Designing a nanobody against an archaeal DUF4364 protein

The target is a DUF4364 family protein from a Thermoplasmatales archaeon, and the sequence used here may be a single domain of it.

Target sequence: MGVKLINSRRSELEILADILSKSVDGAKKTEILYQVNLSYIQLRNYLSFLIDKGLIEKETDREGKTLYRTSEKGSELLEKLNEVISLLD

Starting binder, a nanobody (VHH) of 114 residues: DVQLQESGGGLVQAGGSLRLSCAASGSTLSIYDWGWWRQAPGKEREFVARIDSFGDTSLADSVKGRFTISIDSAENTLALQMNRLKPEDTAVYYCFAENAVEYWGQGTQVTVSS

Structure prediction before any mutation:
């Protein structure tokens, strides 16, 4: 359950935090999809944003299969997001 | 449901080129990873190329510099351009598409003669 910010989209903030949390130890795209309850289009857009910002790193194996892992910067953002959410409860 | 149909296989002399196509039906492939595997006689299937849902490509070391993978979004088709073909590239080439489930084509034969 998320906390709404004044005049903002709380679901996007919650989704970012959830993806970062689920990816701390590395996650497959399908694991994030199901555990965060996203459409494939949402997943693509959020992961693209997070990768572009250096918040998630792609780890690609020899068969091109990708694991997504929360970066050090991503972990810092996750901590701050959780603090914001906690203060607004 | 995704259904995949390969085409473009055939017989070609070493040093030649072929372009394989994989047509998809039943779903939009922009949300899948998809690509190619191959299986030579008496060998296990081996990875050839993948393009992920972000458009990033990966190729097996044995084909880097010679093969190129691409998507034609207007035609909803995946292509594998194979240049400077060698006899060891002889195999059945399988198209695949992947999200939570894997979908495979029936395969197309590529034969490279010396």
């Amino acid at each position: 359950m998320g906390v709404k910010l004044i005049n903002s989209r709380r679901s996007e903030l919650e989704i970012l935090a959830d993806i970062l949390s689920k990816s701390v130890d590395g996650a497959k795209k399908t694991e994030i999809l199901y555990q965060v309850n996203l459409s494939y289009i949402q997943l693509r857009n959020y992961l693209s944003f997070l990768i572009d910002k250096g918040l998630i790193e792609k780890e690609t194996d020899r068969e091109g299969k990708t694991l997504y892992r929360t970066s050090e910067k991503g972990s810092e953002l996750l901590e701050k997001l959780n603090e914001v959410i906690s203060l607004l409860d | 449901d995704v259904q995949l149909q390969e085409s473009g296989g055939g017989l070609v002399q070493a040093g030649g080129s072929l372009r394989l196509s994989c047509a998809a039906s039943g779903s939009t492939l922009s949300i899948y990873d998809w690509g190619w595997w191959r299986q030579a006689p008496g060998k296990e299937r081996e990875f050839v190329a993948r393009i992920d849902s972000f458009g990033d490509t990966s190729l097996a070391d044995s084909v880097k510099g010679r093969f190129t993978i691409s998507i034609d979004s207007a035609e909803n088709t995946l292509a594998l351009q194979m240049n400077r073909l060698k006899p060891e590239d002889t195999a059945v080439y399988y198209c695949f598409a992947e999200n939570a489930v894997e979908y495979w084509g029936q395969g197309t034969q590529v034969t490279v003669s010396s």

The site on the target combines a helical face, including K29, T30, Y40, L43, R44 and L47, with the strands and connecting loop that run from K58 to Y68. Residues are numbered sequentially along each chain, not by an antibody scheme. All structures and binding effects described here are computed predictions rather than measurements.

In the starting design, binder I31 and D33 in CDR1 meet target Y40 and K29, respectively, while binder F54 in CDR2 rests on target R44 and L47. Binder D52 and D56 form salt bridges with target K58, as binder E98 in CDR3 does with target K65. The target loop lies against binder R50 and the framework residues W37 and F47. Each variant is made from the running best, initially this design, and compared with it.

S53A, in CDR2, scores about level with the running best. Binder S53 makes a hydrogen bond to target K29, whereas alanine simply rests against that lysine. Elsewhere, binder S30 gains contact with target Y40, and binder I31 with target L33. The hydroxyl appears dispensable, although the new contacts may be offsetting its loss. The replacement is not kept.

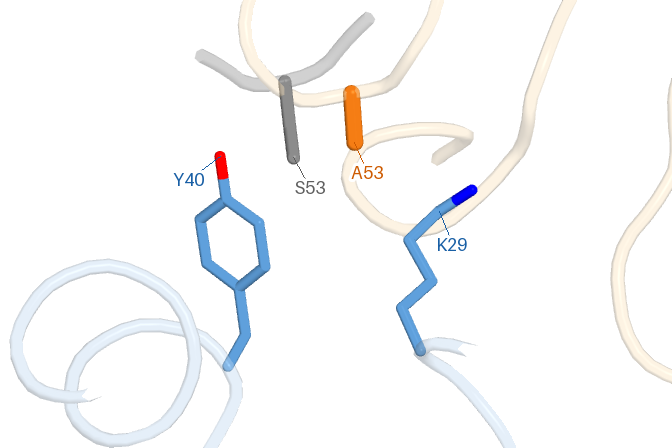
S53A beside target K29 and Y40, with the old side chain in gray, the new one in orange and target residues in blue. The close-ups each come from a single predicted structure, whose polar contacts are dashed; some don't hold up in repeat predictions, and the text doesn't count them.

With S30G, in CDR1, the modelled interaction is essentially unchanged. Neither serine nor glycine holds a consistent contact with the target here, so there is probably little to lose by removing the side chain. Binder F54 picks up target K29, while the salt bridge from binder D52 to target K58 drops out. The starting design remains the running best.

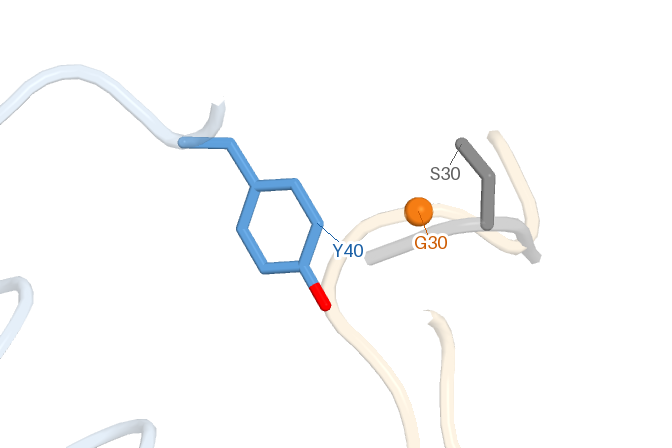
S30G near target Y40, with the old binder laid onto the new pose.

D56Y, in CDR2, scores below the running best. Binder D56 pairs with the positive charge of target K58, and with tyrosine in its place the binder cannot be placed reliably on the target. Loss of the charge pair is a plausible cause, though the bulk of the ring could also contribute. Aspartate stays.

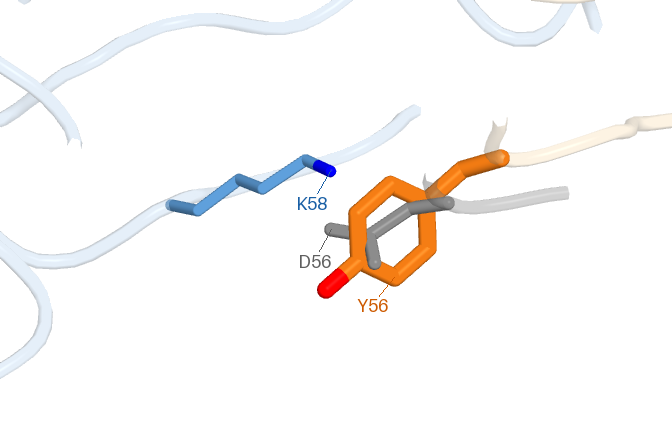
The D56Y replacement and target K58.

S30D makes no appreciable difference to the modelled interaction. Where the binder's serine has no stable partner, aspartate just grazes target R44. The opposite charges might be expected to attract, but no salt bridge forms, and such a marginal approach seems to add little. It is not carried forward.

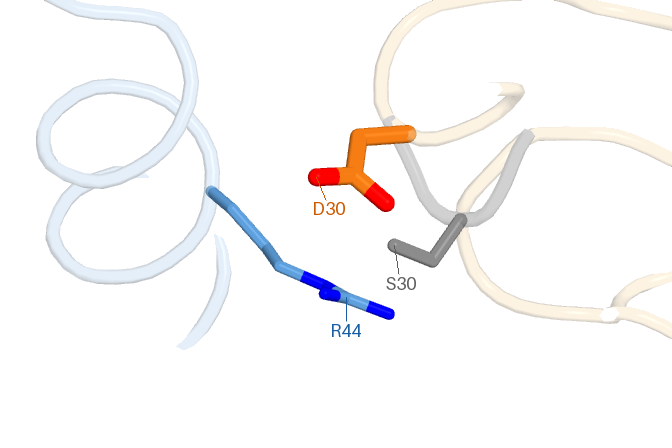
S30D shown with target R44.

The modelled interaction gets weaker with R50S, in CDR2. Binder R50 donates a hydrogen bond to the backbone of target E63 and lies along target G64 and K65. The serine variant has no dependable binding geometry to inspect, but its side chain is presumably too short to cover this stretch of the target. Arginine is retained.

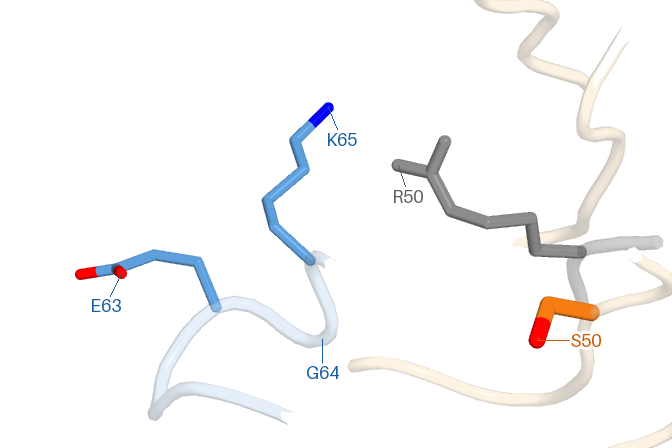
R50S with target E63, G64 and K65.

D33M, in CDR1, scores far below the running best and is discarded. The replacement removes the salt bridge from binder D33 to target K29 and leaves the binder's placement uncertain. Methionine is flexible and greasy, but has no charge to balance the lysine's ammonium group. The size of the drop suggests that this pairing helps anchor the complex.

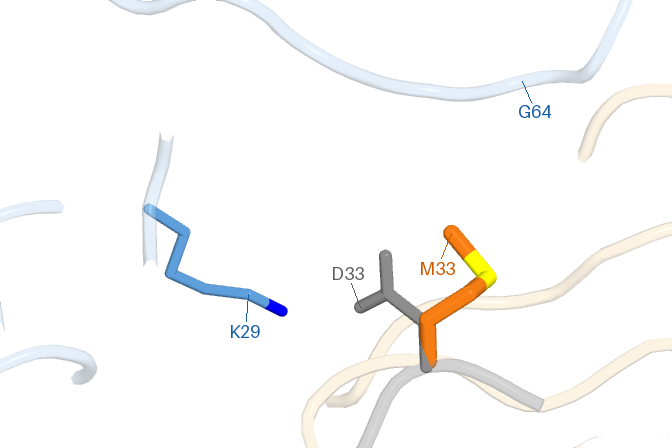
D33M near target K29 and G64, with the variant laid onto the earlier design's pose.

S53I scores above the running best. The hydrogen bond from binder S53 to target K29 gives way to packing against the same residue. Lysine has a long hydrocarbon stem beneath its charged tip, which makes it a reasonable partner for a nonpolar side chain. Since alanine brings no gain here, the benefit probably comes from isoleucine's larger surface. This variant becomes the running best.

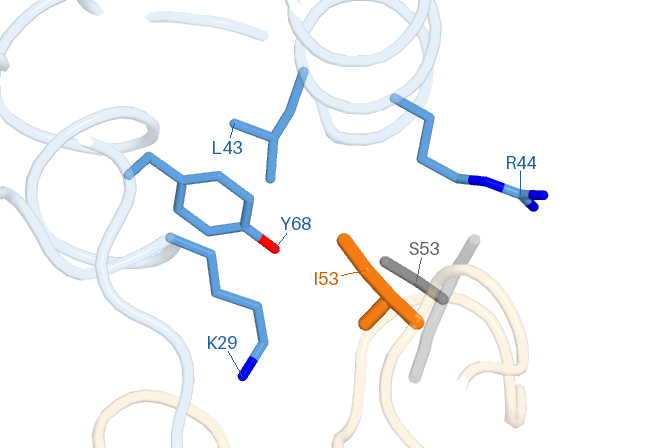
S53I among target K29, L43, R44 and Y68.

With S58T, in CDR2, the modelled interaction gets stronger. Binder S58 only brushes target T60 and G64, while threonine settles against G64. Glycine leaves the target's backbone open to close approach, and threonine's extra methyl group may fill that space without giving up the hydroxyl. The running best now carries S53I/S58T.

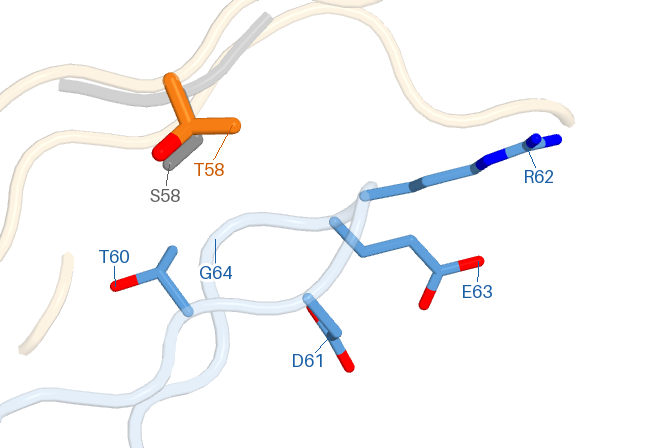
S58T beside the target segment from T60 to G64.

I53Y scores below the running best. Like isoleucine, tyrosine contacts target K29, but it also reaches target L43 and R44 and hydrogen bonds to the backbone of Y40 and R44. Binder S30 gains a backbone hydrogen bond to target R44 and binder F54 meets target S48, while binder F47 loses target R62. The richer contacts do not explain the decline, though fitting the ring may shift the binder unfavorably. Isoleucine stays.

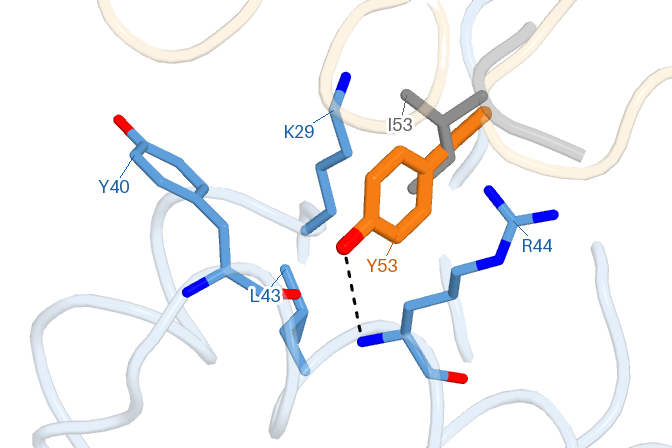
I53Y with target K29, Y40, L43 and R44.

F54L, in CDR2, strengthens the modelled interaction. In the running best, binder F54 lies against target L47 and Y68, whereas leucine sits on R44 and L47. Binder I53 also gains target L43, and binder E98 adds a backbone hydrogen bond to target K29, although binder F47 loses target R62. A smaller hydrophobic side chain may let its neighbors seat more closely on the helical face. S53I/F54L/S58T becomes the running best.

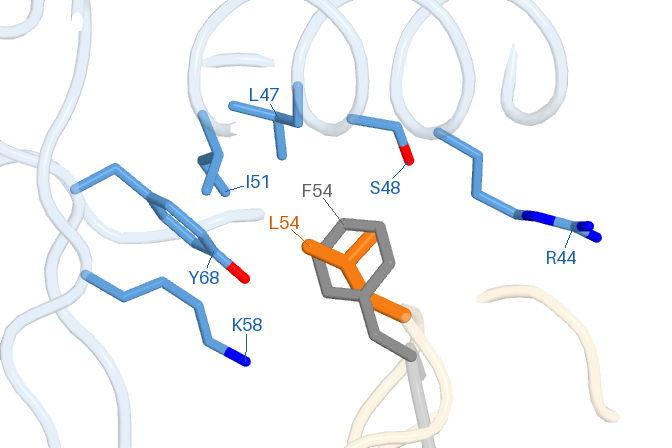
F54L among target R44, L47, S48, I51, K58 and Y68.

A100N, in CDR3, scores on a par with the running best. Binder A100 scarcely reaches target T30, while asparagine rests against it and forms a hydrogen bond. Meanwhile, binder S30 loses a backbone hydrogen bond to target Y40. The changes may cancel, and a polar group often gains little by exchanging water for a protein partner. Alanine is kept.

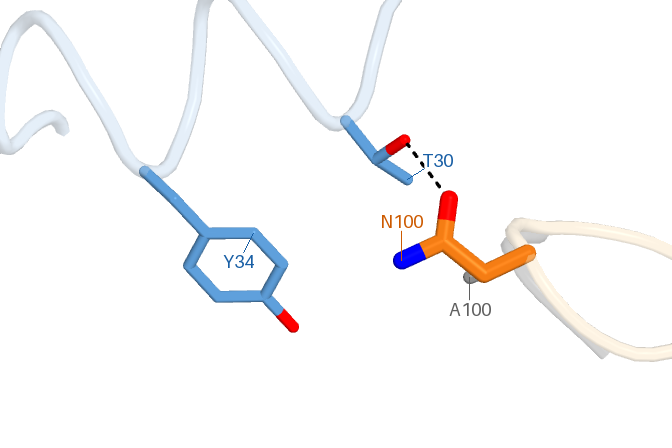
A100N near target T30 and Y34.

D52S, in CDR2, weakens the modelled interaction and is set aside. The salt bridge from binder D52 to target K58 disappears, and serine finds no lasting contact in its place. Together with the result at binder position 56, this suggests that the target lysine is best served by both aspartates, with neither fully covering for the other.

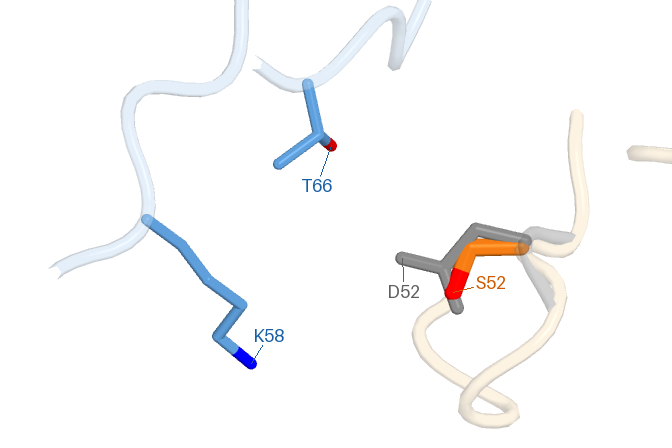
D52S shown with target K58 and T66.

The T58D variant scores far below the running best. Binder T58 fits against target G64, but aspartate yields no trustworthy arrangement of the complex. One likely difficulty is pressing a carboxylate against a target segment that already carries the acidic D61 and E63, a cost that neutral serine and threonine avoid. Threonine remains.

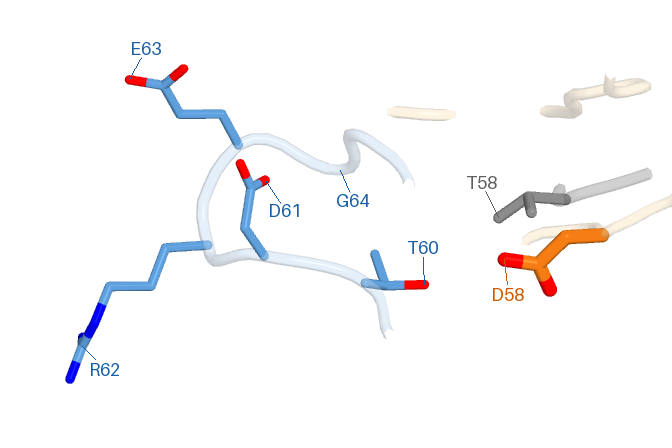
T58D alongside target T60, D61, R62, E63 and G64.

With S30K, the modelled interaction gets much weaker. By this stage binder S30 lies against target Y40 and makes a backbone hydrogen bond to it, while lysine only skims that residue. Binder I31 also loses target Y40, and binder E98 loses its backbone hydrogen bond to target K29, although binder Y32 gains target T30. A long, positive side chain near target R44 may unsettle CDR1 in a way that glycine and aspartate do not, though those were tried before this position had a steady contact. Serine stays.

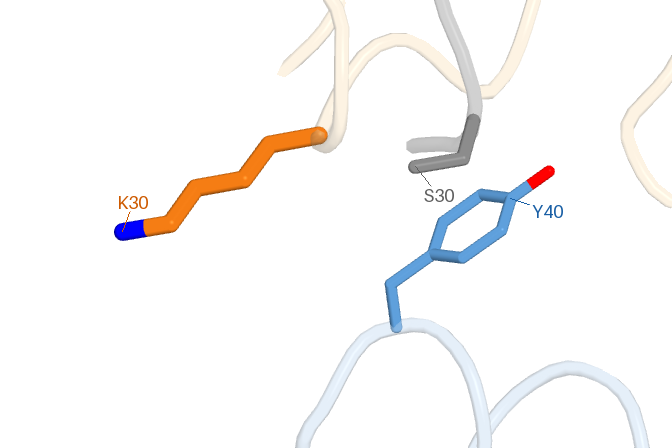
S30K beside target Y40, with the old binder laid onto the new pose.

N99S, in CDR3, leaves the modelled interaction about where it is. Both asparagine and serine make only glancing contact with target K29 and T30. The amide apparently supplies nothing that a smaller polar group cannot, and the running best is unchanged.

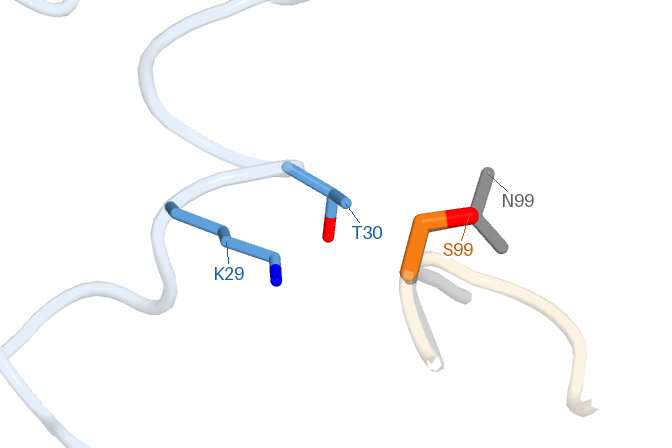
N99S with target K29 and T30.

L54W scores below the running best. Tryptophan keeps leucine's contacts with target R44 and L47, spreads onto target S48, I51, K58 and Y68, and hydrogen bonds to Y68. Binder D61 gains a salt bridge with target R62, but binder I53 loses target L43. Leucine scores above both aromatic residues tried here, which suggests that a close fit for positions 53 and 54 together matters more than broad coverage. Leucine is retained.

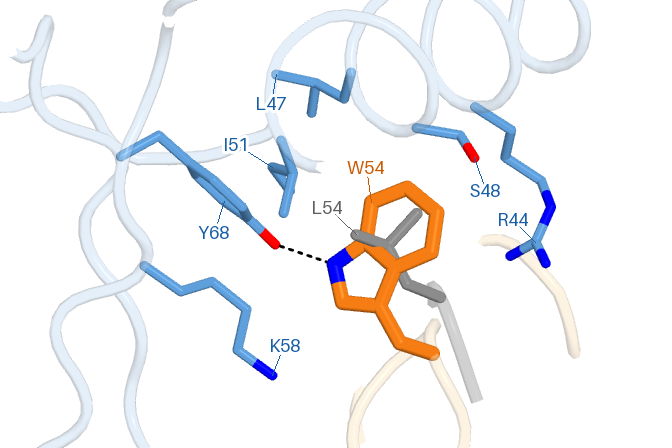
L54W surrounded by target R44, L47, S48, I51, K58 and Y68.

R50Y makes the modelled interaction far weaker. It removes the binder arginine that bonds to the backbone of target E63 and runs along G64 and K65, and no reliable docking emerges for the variant. With both a small polar residue and a large aromatic one scoring lower, the position seems to depend on arginine's combination of reach, hydrogen bonding and positive charge. The replacement is dropped.

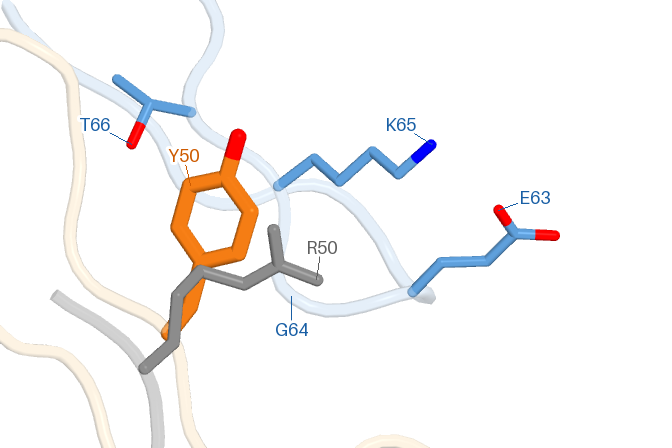
R50Y next to target E63, G64, K65 and T66.

N99Y scores far below the running best and is not adopted. Binder N99 sits at the fringe of target K29 and T30, whereas tyrosine presses against target T30 and L33. These contacts do not account for the drop. Because serine is tolerated, the ring may be too bulky for the conformation that CDR3 adopts.

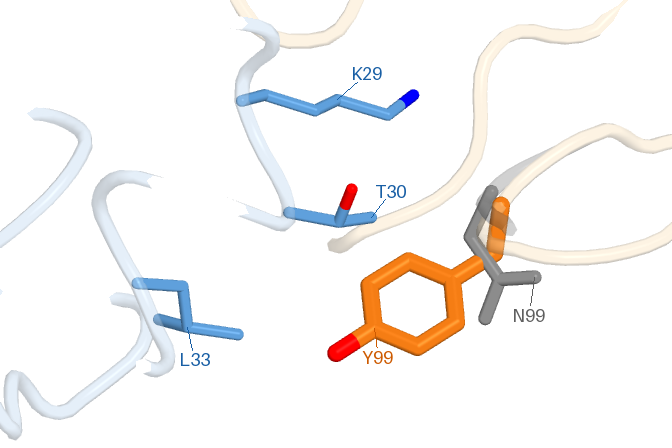
N99Y near target K29, T30 and L33.

The best design overall is S53I/F54L/S58T, with all its replacements in CDR2. It scores far above the starting design, and its interface is predicted with moderate confidence.

Final sequence: DVQLQESGGGLVQAGGSLRLSCAASGSTLSIYDWGWWRQAPGKEREFVARIDILGDTTLADSVKGRFTISIDSAENTLALQMNRLKPEDTAVYYCFAENAVEYWGQGTQVTVSS

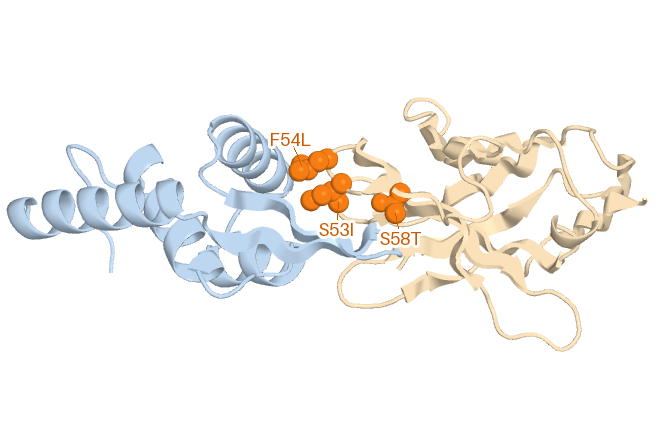
The whole final complex, with the target in pale blue, the binder in pale orange and the side chains of S53I/F54L/S58T as orange spheres.

Against this target, the predictions favor a binder that meets the site's lysines with acidic side chains: binder D33 for target K29, and binder D52 and D56 for target K58. They also favor arginine at binder position 50, lying along target E63 to K65. Binder E98 pairs with target K65, binder I31 rests on target Y40, and binder W37 and F47 contact target E63, although no variant tests these binder positions.

Around that polar core, the predictions favor side chains of modest size. Isoleucine suits binder position 53 against target K29 and L43, leucine suits position 54 against target R44 and L47, and threonine suits position 58 against target G64. Binder positions 30 and 99 are best left small. The things to avoid are loss of the charged anchors, aromatic rings at binder positions 53, 54 and 99, lysine at 30 and aspartate at 58. Extra contacts from a larger side chain do not by themselves mean stronger predicted binding.